A lysine projects from a β-strand of this target, an acyl-CoA thioester hydrolase from Rhodospirillales, offering a long hydrocarbon stem with a positive charge at its tip. A 63-residue minibinder is modelled against that strand and edited step by step. All structures and changes in binding described here are computed, and none is measured.

Target sequence: MSIPTSPPPPLSGAADLPFDLADAASYRFWTDEHVRFNDLDPVGHVNNNAFGVYFESGRVALHQSLRQAADFRRHAIVMRKITIDYLAEITYPSAVRVGTRLVRLGRTSWTTGSALFVTTKGESRCHATALSVSVLVDGASHRPIPITDDLRPALEGFL

Starting binder: SEYVDEVVVNVTFKDGTKKKIEFVGPGMPLEDVVAELREDLKFEKNIAEIIVLVDGEERDIKL

The two are predicted to dock like this:
């Protein structure tokens, strides 16, 4: 019997990426996440909503790093869309590493790609991938604005 | 035109894998979200179930 060894189907919009979101080598920016007992569903697996929180923590950390290069006093970053592919369950206890990068950079928005990796008995495995669209908005009106001249090169550094 | 603040789409595939697509924003036209969702899913052939929640309520959305 043939067991599929190929990566899971790409997320919508991921088909043109020059890298595999589920491959740890695709990422240079890493954060650690601690699975909490309260993250578990009644079956003992990490609740699907908690995956979103782990992805968010990584995305926020990347965005906070941009403050060294860009002025955000009058701006905010808001998430418009997230697509998550759930590939394997996460159990408690687990050490989770979140890889986060940019995959696309537009006029007012950018897309981050990210993945959750869990190491069990020395073997690291991708348990989920995500594509998240973030928009730069005016802090007062919350209307989309063009990515600023100081922010764009900082974002480009994560492509 | 119907405007919504959140659309959550839970997809289960025949092999048991899952995908979630979440649209967030103030006052999104639902027809635009549905069009983007159709584009997101147009090449998916092994879907077993799609559940769509519009502002927290399950809706029968034709895809």
């Amino acid at each position: 019997m043939s067991i599929p060894t190929s990566p899971p189907p790409p997320l919508s919009g991921a088909a043109d990426l020059p890298f595999d979101l589920a491959d740890a080598a695709s990422y240079r920016f890493w954060t650690d996440e601690h699975v909490r007992f309260n993250d578990l569903d009644p079956v003992g697996h990490v609740n699907n909503n908690a995956f979103g929180v782990y992805f968010e923590s990584g995305r926020v950390a990347l965005h906070q790093s941009l403050r060294q290069a860009a002025d955000f006093r009058r701006h905010a970053i808001v998430m418009r869309k997230i697509t998550i592919d759930y590939l394997a369950e996460i159990t408690y206890p687990s050490a989770v590493r979140v890889g986060t990068r940019l995959v696309r950079l537009g006029r007012t928005s950018w897309t981050t790609g990210s993945a959750l990796f869990v190491t069990t008995k020395g073997e690291s495995r991708c348990h989920a991938t995500a594509l998240s669209v973030s928009v730069l908005v005016d802090g007062a009106s919350h209307r989309p604005i063009p990515i600023t001249d100081d922010l764009r090169p900082a974002l480009e550094g994560f492509l | 035109s119907e405007y919504v603040d959140e659309v959550v789409v839970n997809v289960t595939f025949k092999d048991g894998t899952k995908k979630k697509i979440e649209f967030v924003g103030p006052g999104m036209p639902l027809e635009d979200v549905v069009a983007e969702l159709r584009e997101d899913l147009k090449f998916e052939k092994n879907i077993a179930e799609i559940i769509v929640l519009v502002d927290g309520e399950e809706r029968d959305i034709k895809l």

The binder's second strand runs antiparallel to the target's strand. Binder residues K18, K20, E22 and V24 make backbone hydrogen bonds with target residues Y86, I84, I82 and R80, respectively. Between them, the binder's K19, I21 and F23 meet the target's D85, T83 and the lysine, K81. From the binder's first helix, E36 and D40 form salt bridges with that same lysine. Each mutant is made from the running best and compared with it, beginning with the starting design.

Is predicted binding to the target worse or better with E to D at binder position 22?

Prediction: Much worse. E22 sits in the pairing strand, where it hydrogen-bonds through its backbone to the target's I82 and rests against that residue. With D22, the complex cannot be modelled reliably. Aspartate keeps the charge but is a methylene shorter and less suited to β-strands, so it may both lose contact with I82 and unsettle the pairing. E22 stays.

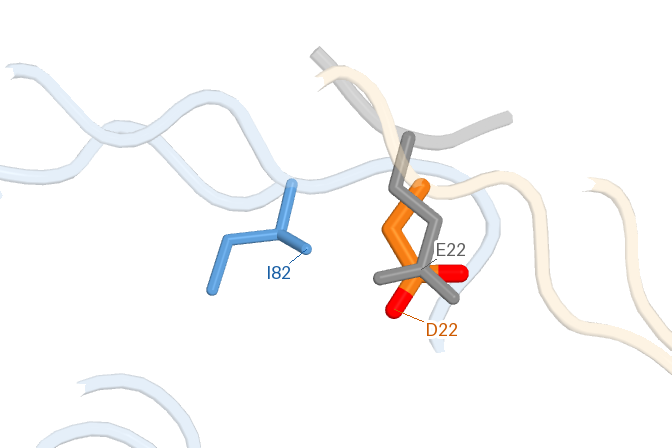
E to D at binder position 22 is shown beside target I82, with the old side chain gray, the new one orange and the target's residues blue. Only one of the repeated predictions is pictured each time, with dashes for its possible hydrogen bonds; a bond that most other predictions lack is treated as absent in the text.

Judge the mutant with F to M at position 23: does predicted binding drop?

Prediction: No, it climbs. F23 lies against the target's K81 from the pairing strand, and M23 does the same. The binder's E36 stops resting on K81, though their salt bridge remains. Methionine's flexible, nonpolar chain may fit well along the lysine's stem, but the contacts alone do not explain the gain. The M23 mutant becomes the running best.

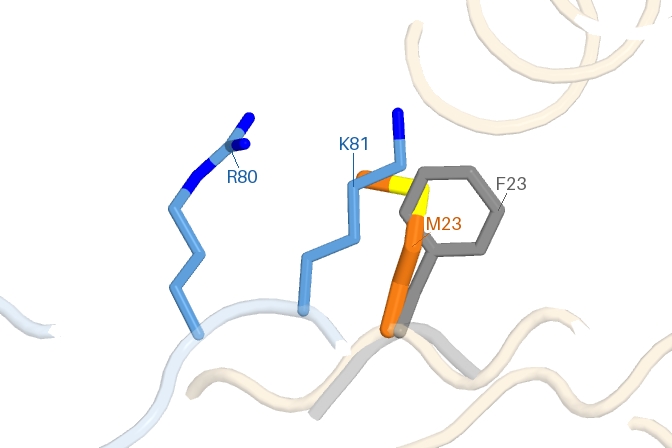
F to M at binder position 23 is shown with target R80 and K81.

True or false: with M23 in place, the mutant with E to D at position 22 is predicted to bind less tightly than the running best does.

Prediction: True, and by a wide margin. Glutamate again has its backbone bond and its contact with the target's I82, and aspartate again yields no trustworthy arrangement of the complex. The same outcome beside either F23 or M23 suggests that the trouble lies with aspartate itself. Matching the charge is not enough here, and E22 is kept.

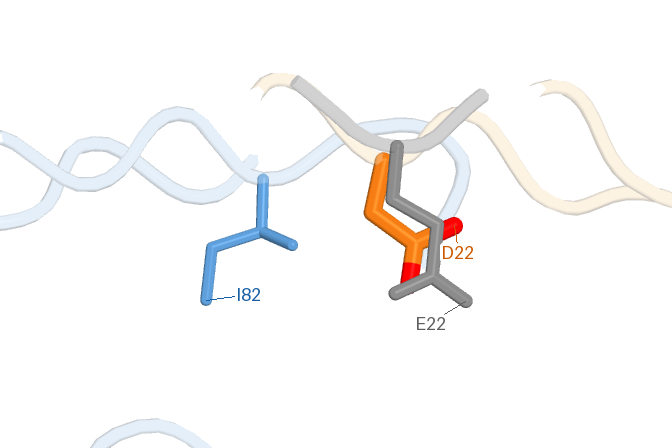
E to D at binder position 22 is shown next to target I82.

What is the expected binding outcome of V to I at position 24, relative to the running best?

Prediction: Likely comparable. Both V24 and I24 make the backbone hydrogen bond to the target's R80 at this end of the pairing. Elsewhere, the binder's K20 loses its side-chain contact with the target's Y86. Valine and isoleucine are both β-branched and comfortable in strands, which probably makes the extra carbon easy to tolerate. With no clear gain, V24 remains.

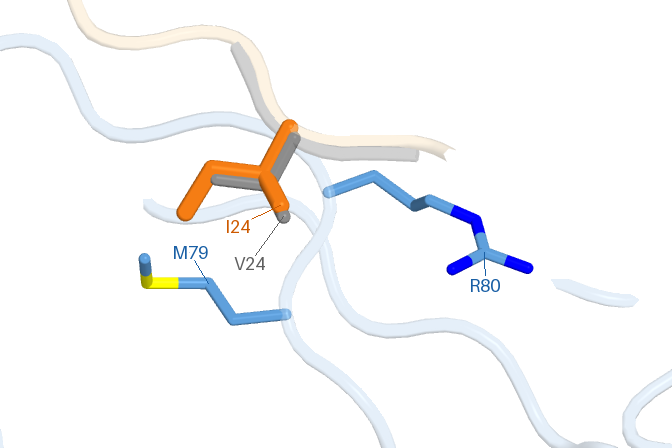
V to I at binder position 24 is shown with target M79 and R80.

Does I to Y at position 21 make predicted binding worse or better?

Prediction: Far worse. I21 sits in the middle of the pairing strand, against the target's T83. The Y21 mutant has no dependable placement on the target, so its contacts cannot be read. A compact, branched side chain is a natural neighbour for threonine across a sheet, and tyrosine's long ring may be too bulky for the space. The running best keeps I21.

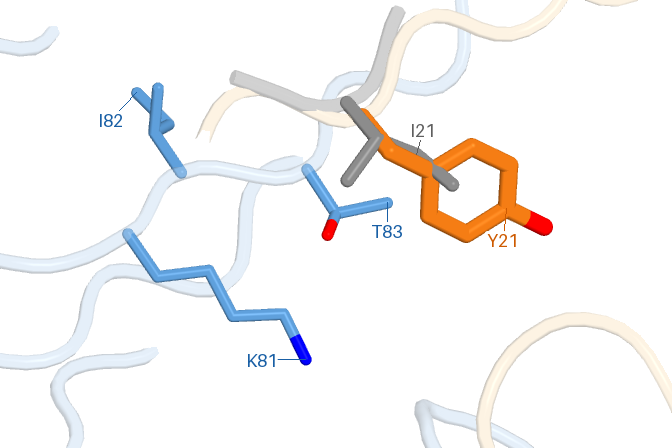
I to Y at binder position 21 is shown with target K81, I82 and T83.

Consider the mutant with V to Y at position 24: does predicted binding fall?

Prediction: Yes, it falls steeply. V24 supplies a backbone bond to the target's R80, whereas with Y24 it is unclear how the binder sits at all. Since isoleucine is tolerated here, the position seems to accept a little extra bulk on a branched side chain, but not a large ring with a polar tip. V24 is retained.

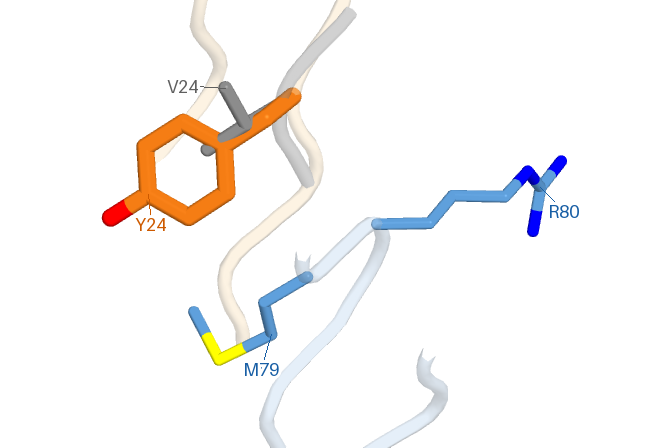
V to Y at binder position 24 is shown with target M79 and R80, with the mutant overlaid on the earlier design's pose.

True or false: the mutant with K to I at position 19 is expected to bind less tightly than the running best.

Prediction: True, much less tightly. From the pairing strand, K19 lies across the target's T83 and D85 and forms a salt bridge with D85. The I19 mutant gives no reliable model of the complex. Isoleucine suits a strand, but it has neither lysine's reach nor a charge to offer the aspartate. Losing that charge pair is a plausible cause, and K19 stays.

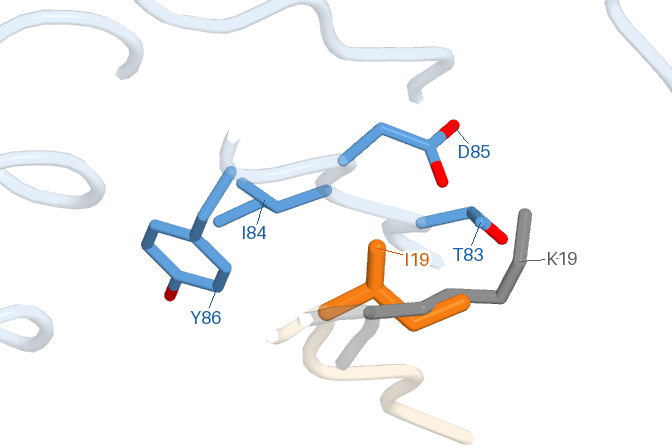
K to I at binder position 19 is shown with target T83, I84, D85 and Y86, with the mutant superposed on the earlier design's pose.

Report the expected binding outcome of I to W at position 21, relative to the running best.

Prediction: Likely impaired, and severely. W21 still touches the target's T83, as I21 does, but the binder shifts on the target. The large indole may fit only by displacing the binder, in line with the crowding suspected for tyrosine. Keeping a contact does not ensure that the surrounding geometry survives. The edit is not carried forward.

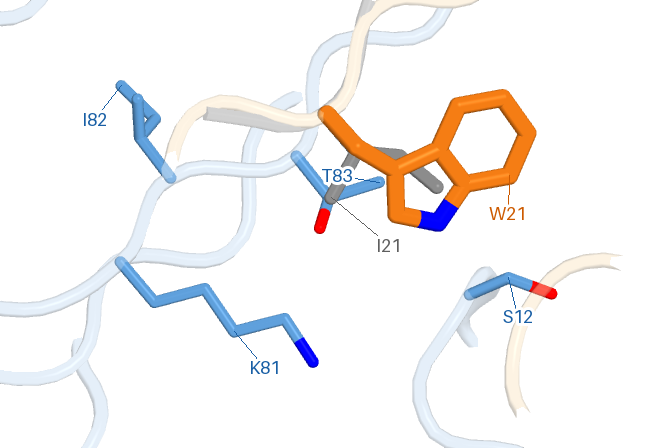
I to W at binder position 21 is shown with target S12, K81, I82 and T83.

Is predicted binding worse or better with M to L at position 23?

Prediction: Much worse. L23 lies against the target's K81 just as M23 does, so the contacts do not account for the loss. The two side chains are similar in size and both nonpolar, but leucine forks and has a shorter reach. Shape may therefore matter beside this lysine, beyond hydrophobicity alone. M23 stays in the running best.

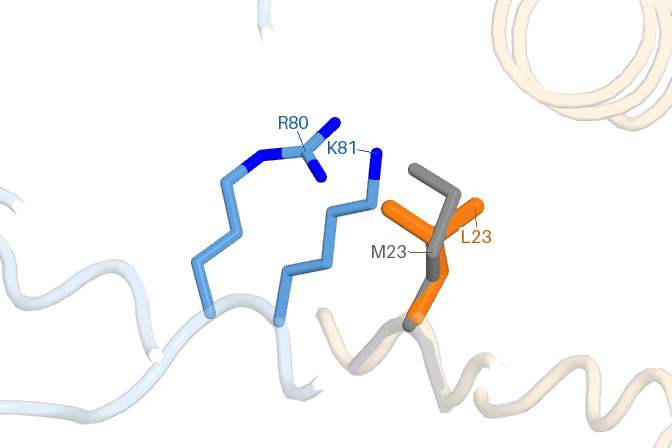
M to L at binder position 23 is shown with target R80 and K81.

Judge the mutant with I to R at position 21: does predicted binding drop?

Prediction: Yes, sharply. In place of I21's contact with the target's T83, R21 leaves the binder without a credible docked position. Arginine is long, and it brings a positive charge close to the target's K81. Repulsion may contribute, but uncharged tyrosine and tryptophan also fare poorly, so excess size or the loss of β-branching is the likelier shared cause. I21 is kept.

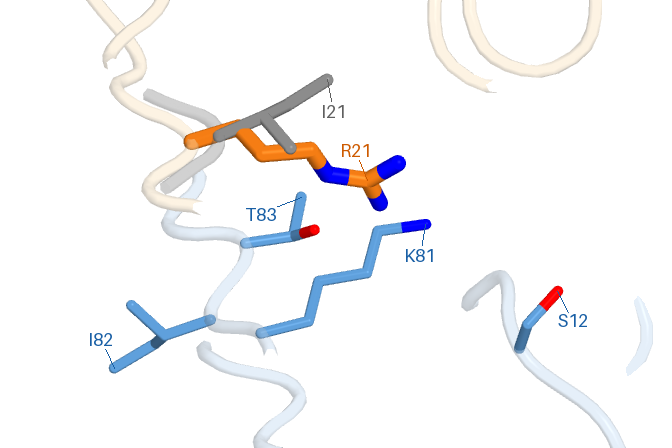
I to R at binder position 21 is shown with target S12, K81, I82 and T83, with the mutant laid over the earlier design's pose.

True or false: the mutant with M to Q at position 23 is predicted to bind less tightly than the running best does.

Prediction: True, by a large margin. Q23 keeps the contact that M23 makes with the target's K81, but the binder moves, and its K20 no longer rests on the target's Y86. Glutamine is about as long as methionine but ends in a polar amide, which is probably a poorer partner for the lysine's hydrocarbon stem. Together with the leucine mutant, this suggests that both nonpolar character and shape count. M23 is retained.

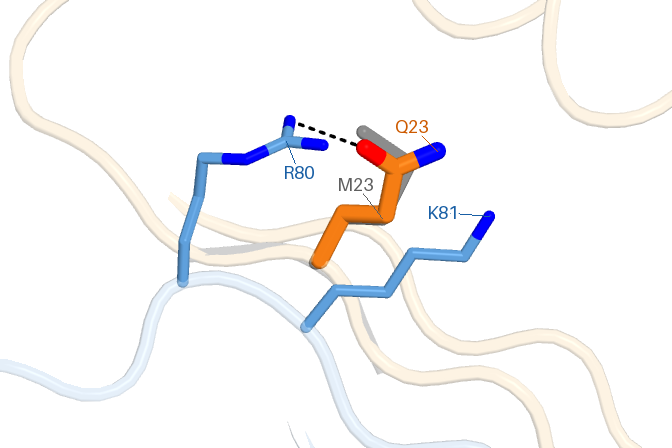
M to Q at binder position 23 is shown with target R80 and K81.

What binding outcome is expected from K to M at position 20, relative to the running best?

Prediction: Likely improved. K20, in the pairing strand, makes a backbone bond to the target's I84 and leans on its Y86. M20 preserves both and also settles against I84. Methionine offers much of lysine's reach without the charge, which plausibly suits the nonpolar patch formed by the isoleucine and the tyrosine ring. This mutant, carrying M20 and M23, becomes the running best.

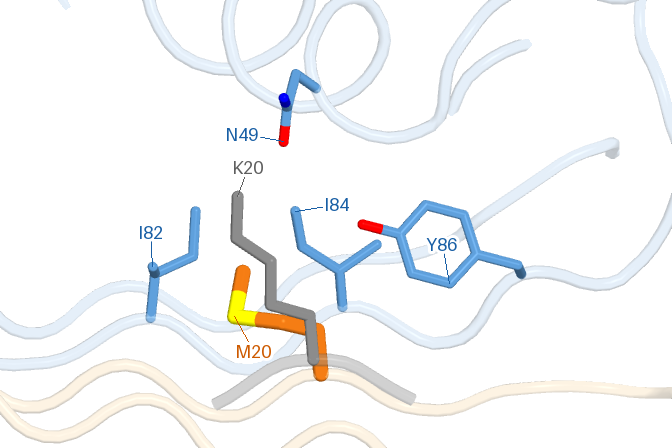
K to M at binder position 20 is shown with target N49, I82, I84 and Y86.

Is predicted binding worse or better with E to I at position 36?

Prediction: Far worse. In the running best, E36 reaches from the binder's first helix to rest against the target's P10 and K81, forming a salt bridge with the lysine. I36 only grazes the target's P8 and K81, and the salt bridge is gone. A shorter, uncharged side chain cannot pair with the lysine's tip, which probably explains much of the loss. Isoleucine is also less suited to a helix. E36 stays.

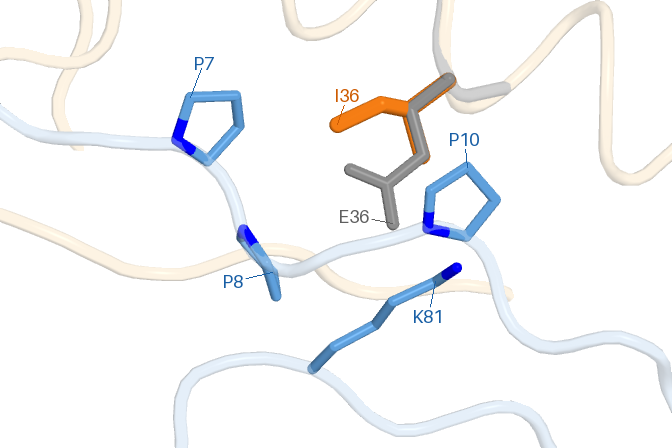
E to I at binder position 36 is shown with target P7, P8, P10 and K81.

Take the mutant with M to V at position 20: does predicted binding fall?

Prediction: Yes, it falls a long way. V20 keeps the backbone bond to the target's I84 and the contact with Y86, but it loses methionine's close fit against I84, and the binder slips from its earlier position. Valine is nonpolar and favors strands, yet seems too short to span the patch. Across lysine, methionine and valine, the best fit appears to need length and nonpolar character together. M20 is kept.

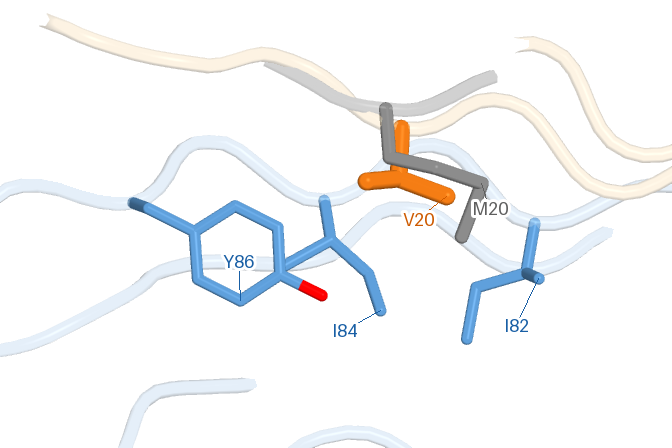
M to V at binder position 20 is shown with target I82, I84 and Y86.

True or false: with M20 in place, the mutant with I to W at position 21 is expected to bind less tightly than the running best.

Prediction: True, it binds less tightly, though the loss is milder than the earlier one for this edit. W21 takes over I21's contact with the target's T83. The binder's E22 also gains a contact with the target's I82, and its V24 gains one with R80. These additions do not explain the decline, and the indole may still be an awkward fit. Extra contacts need not mean a better design, and I21 remains.

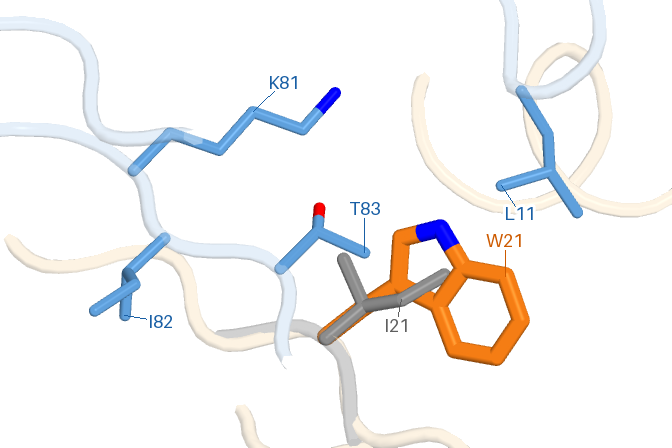
I to W at binder position 21 is shown with target L11, K81, I82 and T83.

Report the expected binding outcome of M to W at position 23, relative to the running best.

Prediction: Likely improved. W23 lies against the target's K81, as M23 does, while the binder's I21 loses its contact with the target's T83. An indole offers a broad face for a lysine's stem and can interact favorably with its charge. That is only a possible reason, since phenylalanine is also aromatic and fares worse than methionine. Reach may be what methionine and tryptophan share over phenylalanine and leucine, with glutamine long enough but too polar. W23 is carried forward.

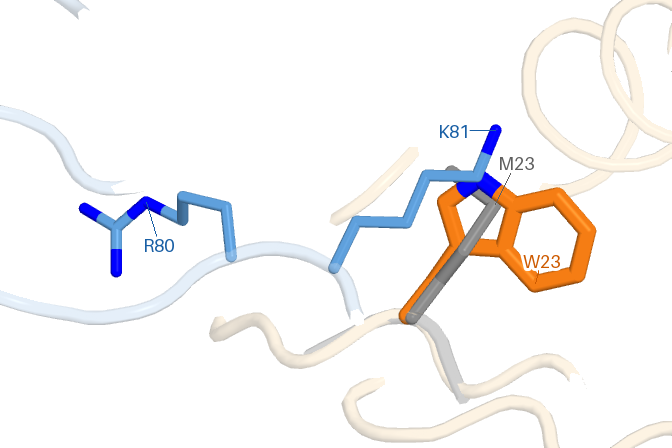
M to W at binder position 23 is shown with target R80 and K81.

The best design overall carries K to M at position 20 and F to W at position 23, the latter reached by way of methionine. It is predicted to bind far better than the starting design, and its interface is modelled with confidence.

Final binder: SEYVDEVVVNVTFKDGTKKMIEWVGPGMPLEDVVAELREDLKFEKNIAEIIVLVDGEERDIKL

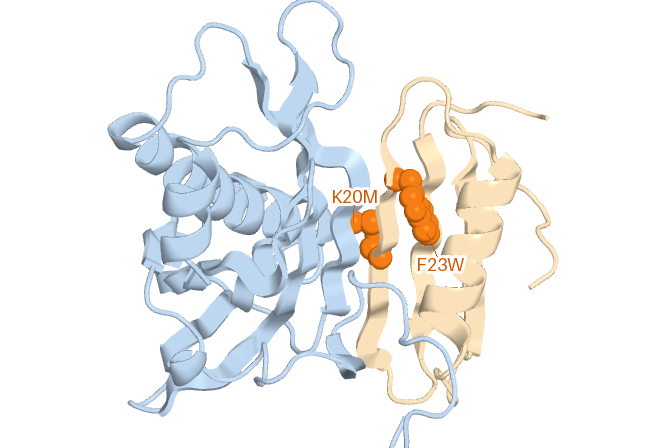
The whole final complex is shown with the target pale blue, the binder pale orange and the side chains that differ from the start as orange spheres.

For this target, the predictions favor a binder strand paired along target residues R80 to Y86. Backbone bonds from binder positions 18, 20, 22 and 24 hold the pairing, and in the final design the binder's loop residue G25 adds one to R80. On the binder, position 20 does best with a long, nonpolar side chain, methionine, against the target's I84 and Y86. Position 19 favors lysine opposite the target's D85, and position 22 favors glutamate opposite its I82. Compact, β-branched residues suit position 21, where isoleucine is preferred, and position 24, where valine and isoleucine are about equal.

Around the target's K81, the predictions favor tryptophan at binder position 23, with methionine next, and an acidic residue at position 36. The binder's D40 also pairs with this lysine, though its contribution is untested. They argue against removing the charge at 19 or 36, shortening the side chain at 20 or 22, placing large residues at 21 or tyrosine at 24, and using leucine or glutamine at 23.